Refining an antibody against the DNA mimic protein DMP19

An exposed tryptophan, with acidic and basic side chains nearby, marked a mostly helical site on the target, a DNA mimic protein DMP19 C-terminal domain-containing protein from Pseudomonadota.

Target sequence: MSITNSPTWAQLEARWGHGFDTLLAQEQEAIALWWLEAETMNGRLDQYFWNSAGDQALIALRGLHALHMPVTAKAFGDALALFGPHYPERRDARMEVLEALEAAHGEDLFEAPSRLIQDLPEDFVQAALDRLTELYRHL

Starting antibody Fv: VH: QVQLVQSGAEVKKPGASVKVSCKAFGYTFTSFSMHWVRQAPGQGLEWVGWIARNGTVARYAQKFQGRVTMTRDTSISTAYMELSRLRSDDTAVYYCARLGPYYPRNYFEYWGQGTMVTVSS VL: DIQMTQSPSSVSASVGDRVTIACQASQSIYSDLNWYQQRPGKAPQLLIYKASTLQSGVPSRFSGSGSGTDFTLTINSLQPEDFATYYCQQNEDIISTFGGGTKLEIK

The predicted pose of the binder on its target:
Amino acid sequence: MSITNSPTWAQLEARWGHGFDTLLAQEQEAIALWWLEAETMNGRLDQYFWNSAGDQALIALRGLHALHMPVTAKAFGDALALFGPHYPERRDARMEVLEALEAAHGEDLFEAPSRLIQDLPEDFVQAALDRLTELYRHL
Amino acid sequence: QVQLVQSGAEVKKPGASVKVSCKAFGYTFTSFSMHWVRQAPGQGLEWVGWIARNGTVARYAQKFQGRVTMTRDTSISTAYMELSRLRSDDTAVYYCARLGPYYPRNYFEYWGQGTMVTVSS
Amino acid sequence: DIQMTQSPSSVSASVGDRVTIACQASQSIYSDLNWYQQRPGKAPQLLIYKASTLQSGVPSRFSGSGSGTDFTLTINSLQPEDFATYYCQQNEDIISTFGGGTKLEIK
């Protein structure tokens, strides 16, 4: 079953069409978490970090904390920490760091945190949508 | 060996729906997403959408939004694409395709043989 | 959506020729560009990924170059089996866009 068929998601997509930066924090978090799941389920976290979805990684982490997703937040946070104390939000900078990390540590660097997220111990996208459903009920 | 085997050719009238299947062999079906790409006769490749490995997330190209639904049945390692309200310009070969396992191999590594869908009045 | 413009749409060449095919993205896609070969009646097959890396088993006469918005596929010393249609594809995220294709025909 696809979460993107929900009425809440349809409303979010309509509002997203006016620009990501115009969205509420909870809306941005839902989008960031959707991309985190989508990219990680399509590949591993190295795919997520290489792709443009990785620009939103800090927004995704905030969403995991706000939604009380501690297993996922721990795994994702451990992966973020590999980039050092300042996560490169700009894709070109992040791509350079990622290439250096893989050259230094090998291609399985992100295997363990990726598996944890892929096991979906917490349904964080559904939780984000449930929060938006409540928000939209009162707008 | 990885293999994607699709359902047979379909002939449909405008306004009908079609559901194309793609059965996977030679890998752990639930470890990979599935993409769909189409090609009208004499035309280029056009991405239709994808469905996540667990079936909970899907994304479609904007021109197909509202008309396409992608699903999967993990018990028989099969992905489906259903396109509704068919038009003559939906006449195409529809391919299922699987990406490689992760970056940098996130390209379409395996393709089904294609399913011709013909929409004619 | 990122638009991919591929040129030329067709080219006629002889065995032994050098052929260059161009692909341009509407915005920077860094090196997230793949090249596919499609023979008539067959599904596409990957040739090059990450702009310049040859897929295993692809002959060294194929090469890719470029980054950002401008990319090139080059085939040196064409062989009879190279007459096919070639597509570029951006994969900057899971939403993919293909170029319009370049049909390479025997002269």

All structures and effects described here came from computation, and none was measured in an experiment. Antibody residues are labelled heavy or light, and all others belong to the target. Numbering runs sequentially along each chain. Each step was built on and compared with the reference, the best design up to that point.

Step 1. Heavy P101->V and N106->S in CDR-H3, with light I94->G in CDR-L3, left computed binding about level. Both heavy positions had been peripheral, whereas the isoleucine had rested against target W35, E39 and N42. Glycine gave up that packing, perhaps offset by a new contact between heavy P104 and target W50. The starting design remained the reference.

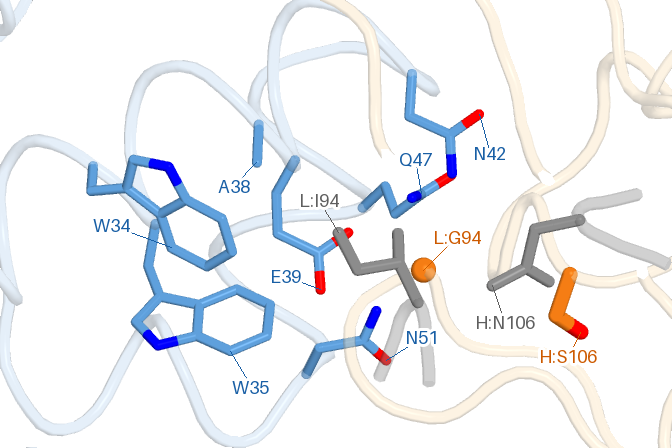
Light I94->G and heavy N106->S near target W35, E39, N42 and Q47, with old side chains gray, new ones orange and target residues blue. Dashes in these pictures mark polar contacts in a single prediction; the text counts only contacts that most of the models share.

Step 2. Heavy R59->P in CDR-H2 and light E92->V in CDR-L3 ranked about the same and were not kept. Proline preserved the packing against target W34. Valine lost a salt bridge to R91 and a hydrogen bond to S52, but neighbouring light D93 bonded to S52 instead, which may have compensated.

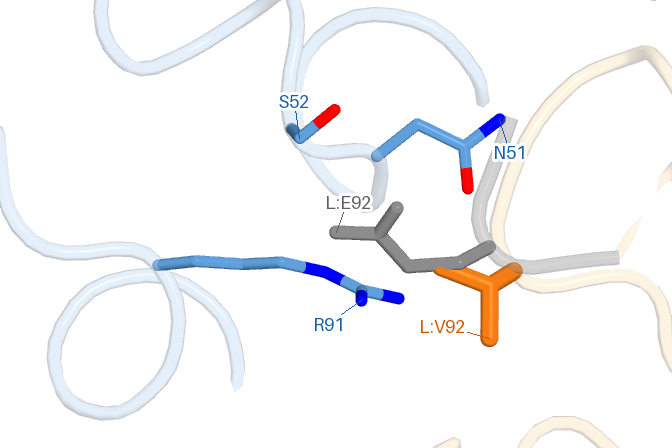
Light E92->V beside target N51, S52 and R91.

Step 3. Heavy Y102->L in CDR-H3 made no clear difference in silico. Tyrosine had leaned on target R44, while leucine only grazed E107, suggesting that the ring's contact was dispensable. The reference stood.

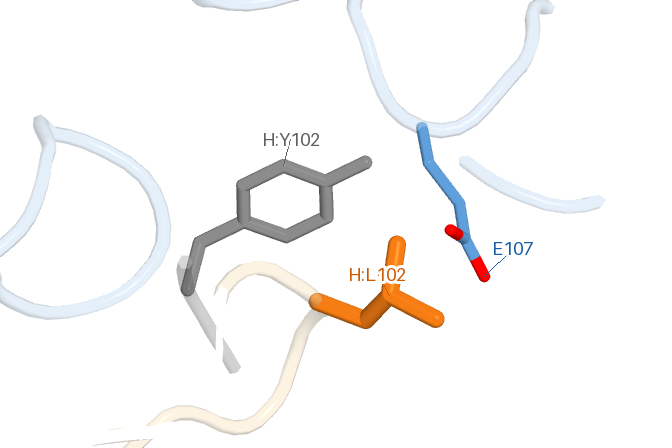
Heavy Y102->L near target E107, with the old antibody laid onto the new pose.

Step 4. Heavy Y103->L in CDR-H3 and light E92->D were expected to enhance affinity greatly, and both entered the reference. Tyrosine had packed against target W50 alone, whereas the branched leucine settled against D46, Q47 and W50. Aspartate, one carbon shorter than glutamate, kept the R91 salt bridge and S52 hydrogen bond and added a backbone-to-backbone bond with S52, plausibly by letting the loop sit closer. This step alone could not divide the credit.

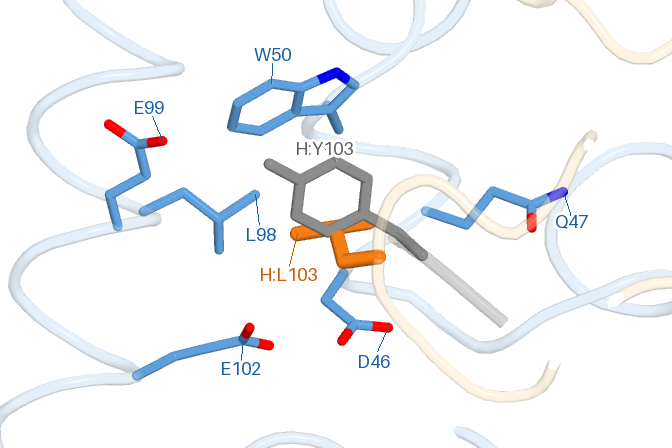
Heavy Y103->L among target D46, Q47, W50, L98, E99 and E102.

Step 5. With heavy A58->H in CDR-H2 and light K50->F in CDR-L2, computed binding went down, and both were dropped. Histidine gained packing on target S2. Phenylalanine lay against target W50 and M95 but could not replace the lysine's salt bridge to E99. The added packing may not have repaid that loss and the polar contacts lost elsewhere.

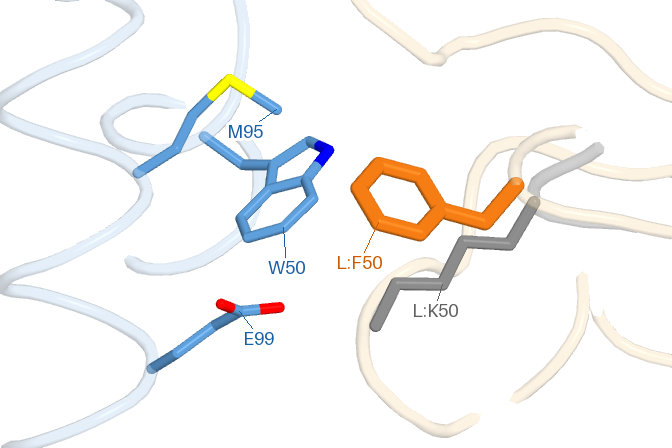
Light K50->F beside target W50, M95 and E99.

Step 6. Heavy S33->T in CDR-H1, heavy W50->Q in CDR-H2 and light D93->I in CDR-L3 ranked far worse and were discarded. In the reference, heavy S33 hydrogen-bonded to target N42, heavy W50 covered A38, M41 and N42, and light D93 lay against W35. The variant could not be placed reliably, so its contacts were unknown. Removing the broad tryptophan ring was one plausible cause.

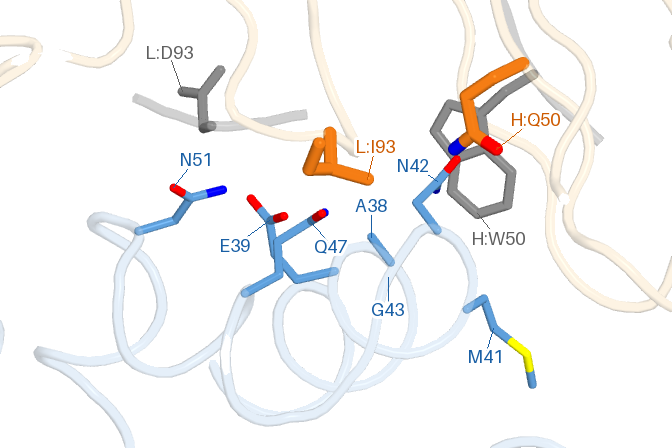
Light D93->I and heavy W50->Q, with the variant laid onto the earlier pose near target A38, E39, M41 and N42.

Step 7. A variant with heavy S31->I in CDR-H1 and heavy R59->Q was predicted to bind more weakly, so the reference held. Serine had only brushed target R115, and isoleucine found no lasting partner. Glutamine still packed against W34 but, being neutral, gave up the salt bridge to E37, a possible contributor to the decline.

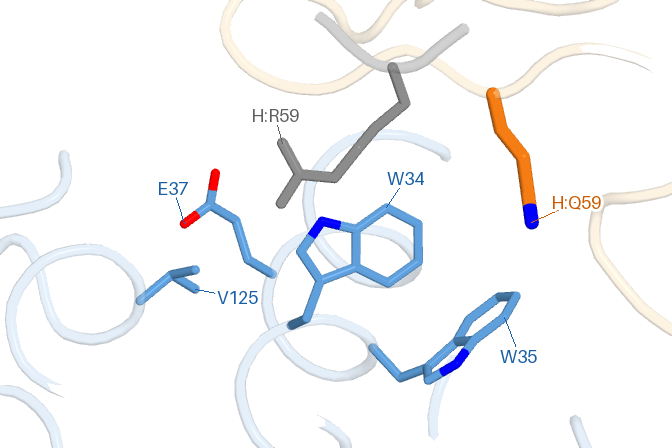
Heavy R59->Q near target W34, W35 and E37.

Step 8. The single reversal light D92->E underperformed by a wide margin in silico. Glutamate retained the salt bridge to target R91 but lost both hydrogen bonds to S52. Because the charge was unchanged, side-chain length appeared to matter, and aspartate probably accounted for part of the gain in step 4. It stayed in the reference.

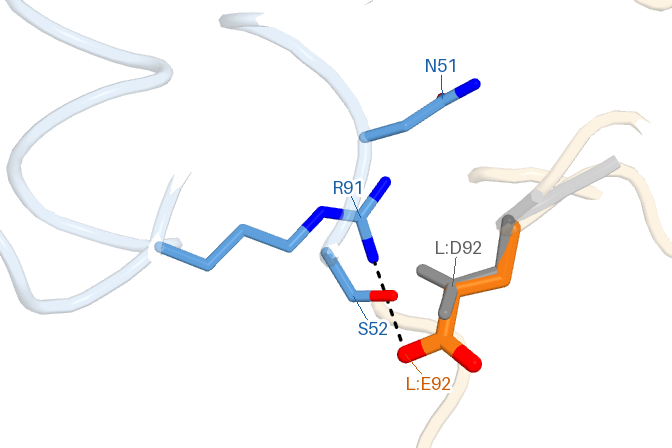
Light D92->E beside target N51, S52 and R91.

Step 9. Heavy T56->L in CDR-H2 and heavy Y102->R ranked better and were carried forward. Heavy position 56 remained at the fringe of the interface. The tyrosine, which by now rested on target E107, gave way to an arginine that formed a salt bridge with it. Charge pairing would explain a gain where leucine had brought none in step 3, although the arginine was not tested alone.

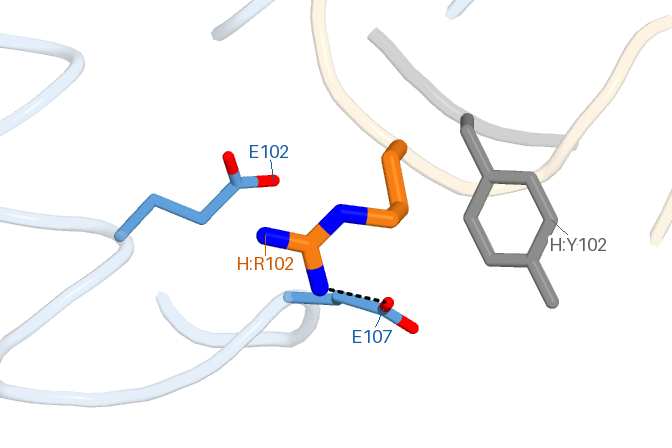
Heavy Y102->R near target E102 and E107.

Step 10. Heavy R53->N and V57->I in CDR-H2, with heavy R105->Y in CDR-H3, were expected to reduce affinity sharply and were set aside. Heavy R53 had formed a salt bridge with target E111, and heavy R105 another with D46. Their replacements offered only hydrogen bonds and packing. The pose shifted, and heavy position 57 moved from M41 to W34 and E37. Both arginines had sat near the like-charged R44, yet their salt bridges seemingly outweighed that repulsion.

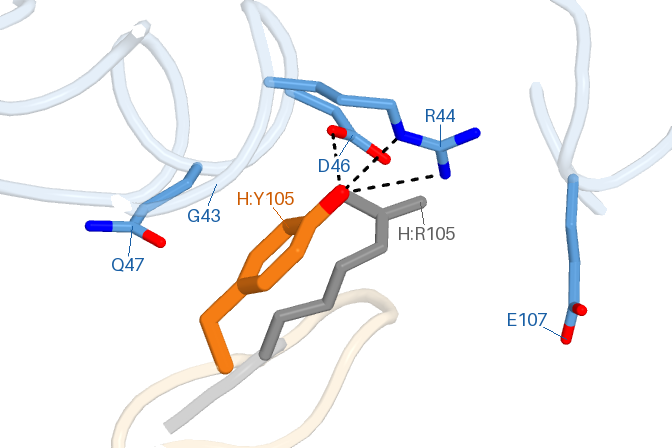
Heavy R105->Y among target G43, R44, D46, Q47 and E107.

Step 11. After heavy R59->L and light D92->L, computed binding fell, and neither was retained. The heavy leucine merely skimmed target W34 and W35, while the light one packed against R91 and bonded to it through the backbone. Salt bridges to E37 and R91 disappeared, suggesting that these charged partners were better served by opposite charges.

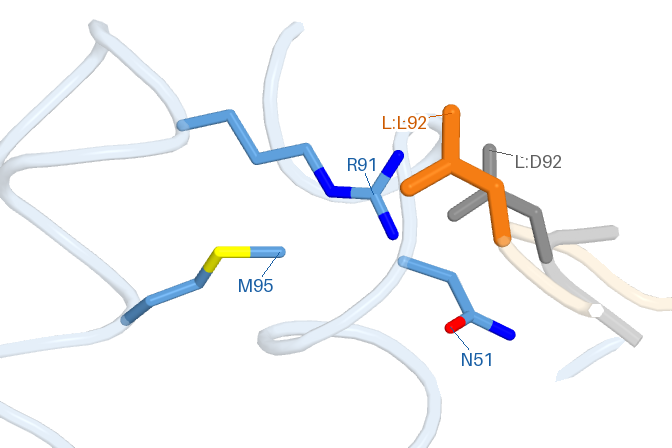
Light D92->L beside target N51, R91 and M95.

Step 12. Heavy L99->I in CDR-H3 outperformed the reference in silico and replaced it. Both isomers made only glancing contact with target N42. Heavy N106 gained a hydrogen bond to N42, while light D93 lost one to S52. The contacts did not clearly explain the gain, though branching nearer the backbone may have adjusted the loop.

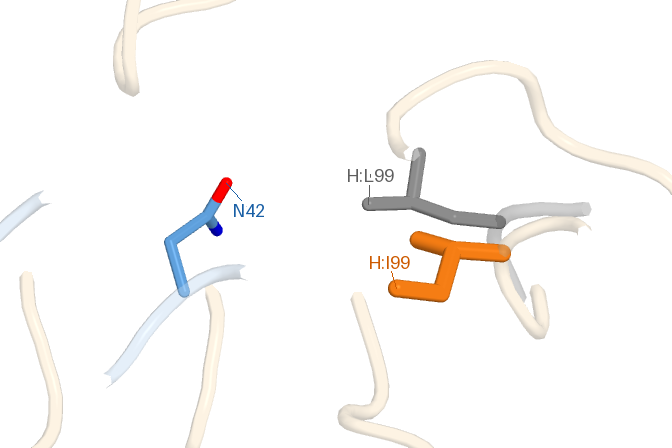
Heavy L99->I near target N42.

Step 13. Heavy S31->D, with light S96->A in CDR-L3, left predicted affinity essentially unchanged, and the pair was not adopted. Heavy position 31 bonded to target R44 through its backbone with either side chain. Light position 96 had no consistent target contact before or after.

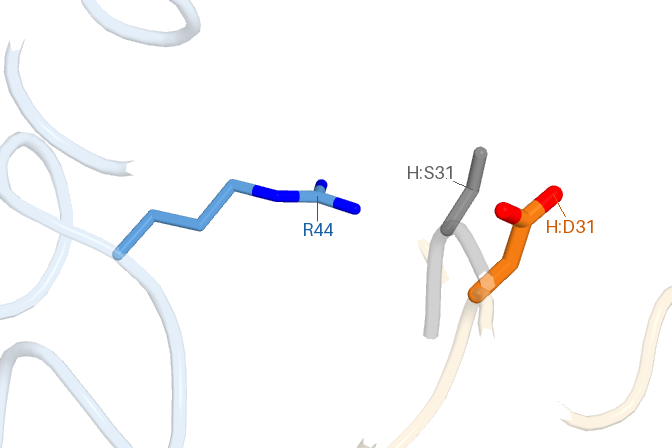
Heavy S31->D beside target R44.

Step 14. Heavy R53->Y, light Y30->T in CDR-L1 and light N91->T in CDR-L3 ranked worse, leaving the reference in place. The light positions kept their packing on target R91 and M95 and their faint contact with N51, respectively. Heavy Y53 preserved a hydrogen bond to Q118 but lacked the E111 salt bridge, a loss shared with step 10 and a possible cause.

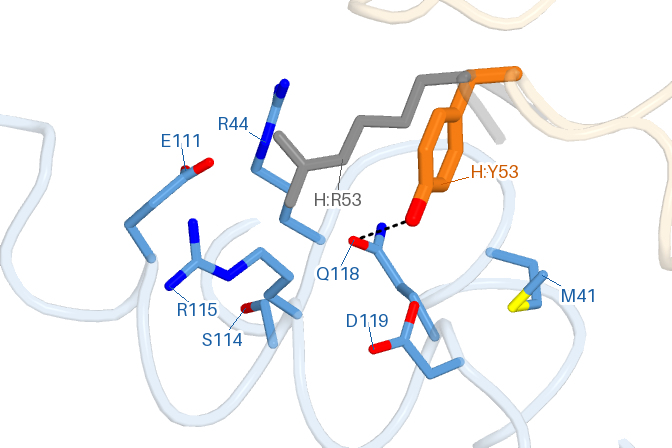
Heavy R53->Y among target R44, E111, R115 and Q118.

Step 15. Combining heavy S31->D, light D32->S in CDR-L1 and light N91->S gave a design predicted to bind more tightly, which became the reference. Light S32 kept the hydrogen bond to target W50 but gave up packing there and a salt bridge to R91. Light S91 still only grazed N51, and heavy D31 kept the backbone bond to R44. Step 13 hinted that the light changes mattered more, but their own contacts did not explain the gain. New packing elsewhere, including heavy L56 on target L120, may have helped.

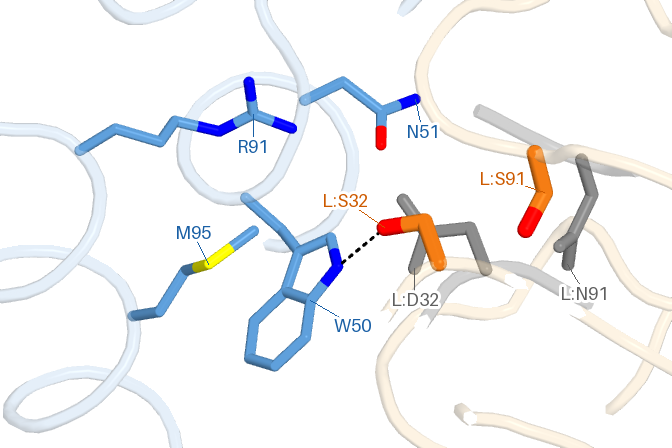
Light D32->S and N91->S near target W50, N51, R91 and M95.

The design from step 15 was the best overall, ranking far better than the start with a confidently predicted interface. It carried heavy S31->D, T56->L, L99->I, Y102->R and Y103->L, plus light D32->S, N91->S and E92->D.

Final sequence: VH: QVQLVQSGAEVKKPGASVKVSCKAFGYTFTDFSMHWVRQAPGQGLEWVGWIARNGLVARYAQKFQGRVTMTRDTSISTAYMELSRLRSDDTAVYYCARIGPRLPRNYFEYWGQGTMVTVSS VL: DIQMTQSPSSVSASVGDRVTIACQASQSIYSSLNWYQQRPGKAPQLLIYKASTLQSGVPSRFSGSGSGTDFTLTINSLQPEDFATYYCQQSDDIISTFGGGTKLEIK

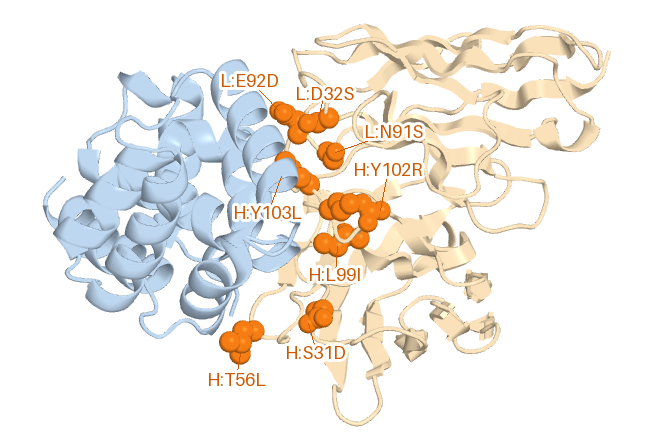
The final complex, with the target pale blue, the antibody pale orange and side chains that differ from the start as orange spheres.

Overall, the predictions favored hydrophobic packing bordered by matched charges. Heavy L103 and P104 and light K50 surrounded target W50. The ring of heavy W50 covered A38, M41 and N42, with the small, polar heavy S33 bonding to N42. Positive side chains suited the target's acids: heavy R53 for E111, heavy R59 for E37, heavy R102 for E107, heavy R105 for D46 and light K50 for E99. Single changes gave the firmest support to a short acid at light 92, facing S52 and R91, and to isoleucine at heavy 99. Small serines at light 32 and 91 were favored in combination, even at the cost of a salt bridge. The predictions argued against lengthening light D92 and, less certainly because those changes came in groups, against shrinking heavy W50 or neutralizing the basic side chains that paired with target acids.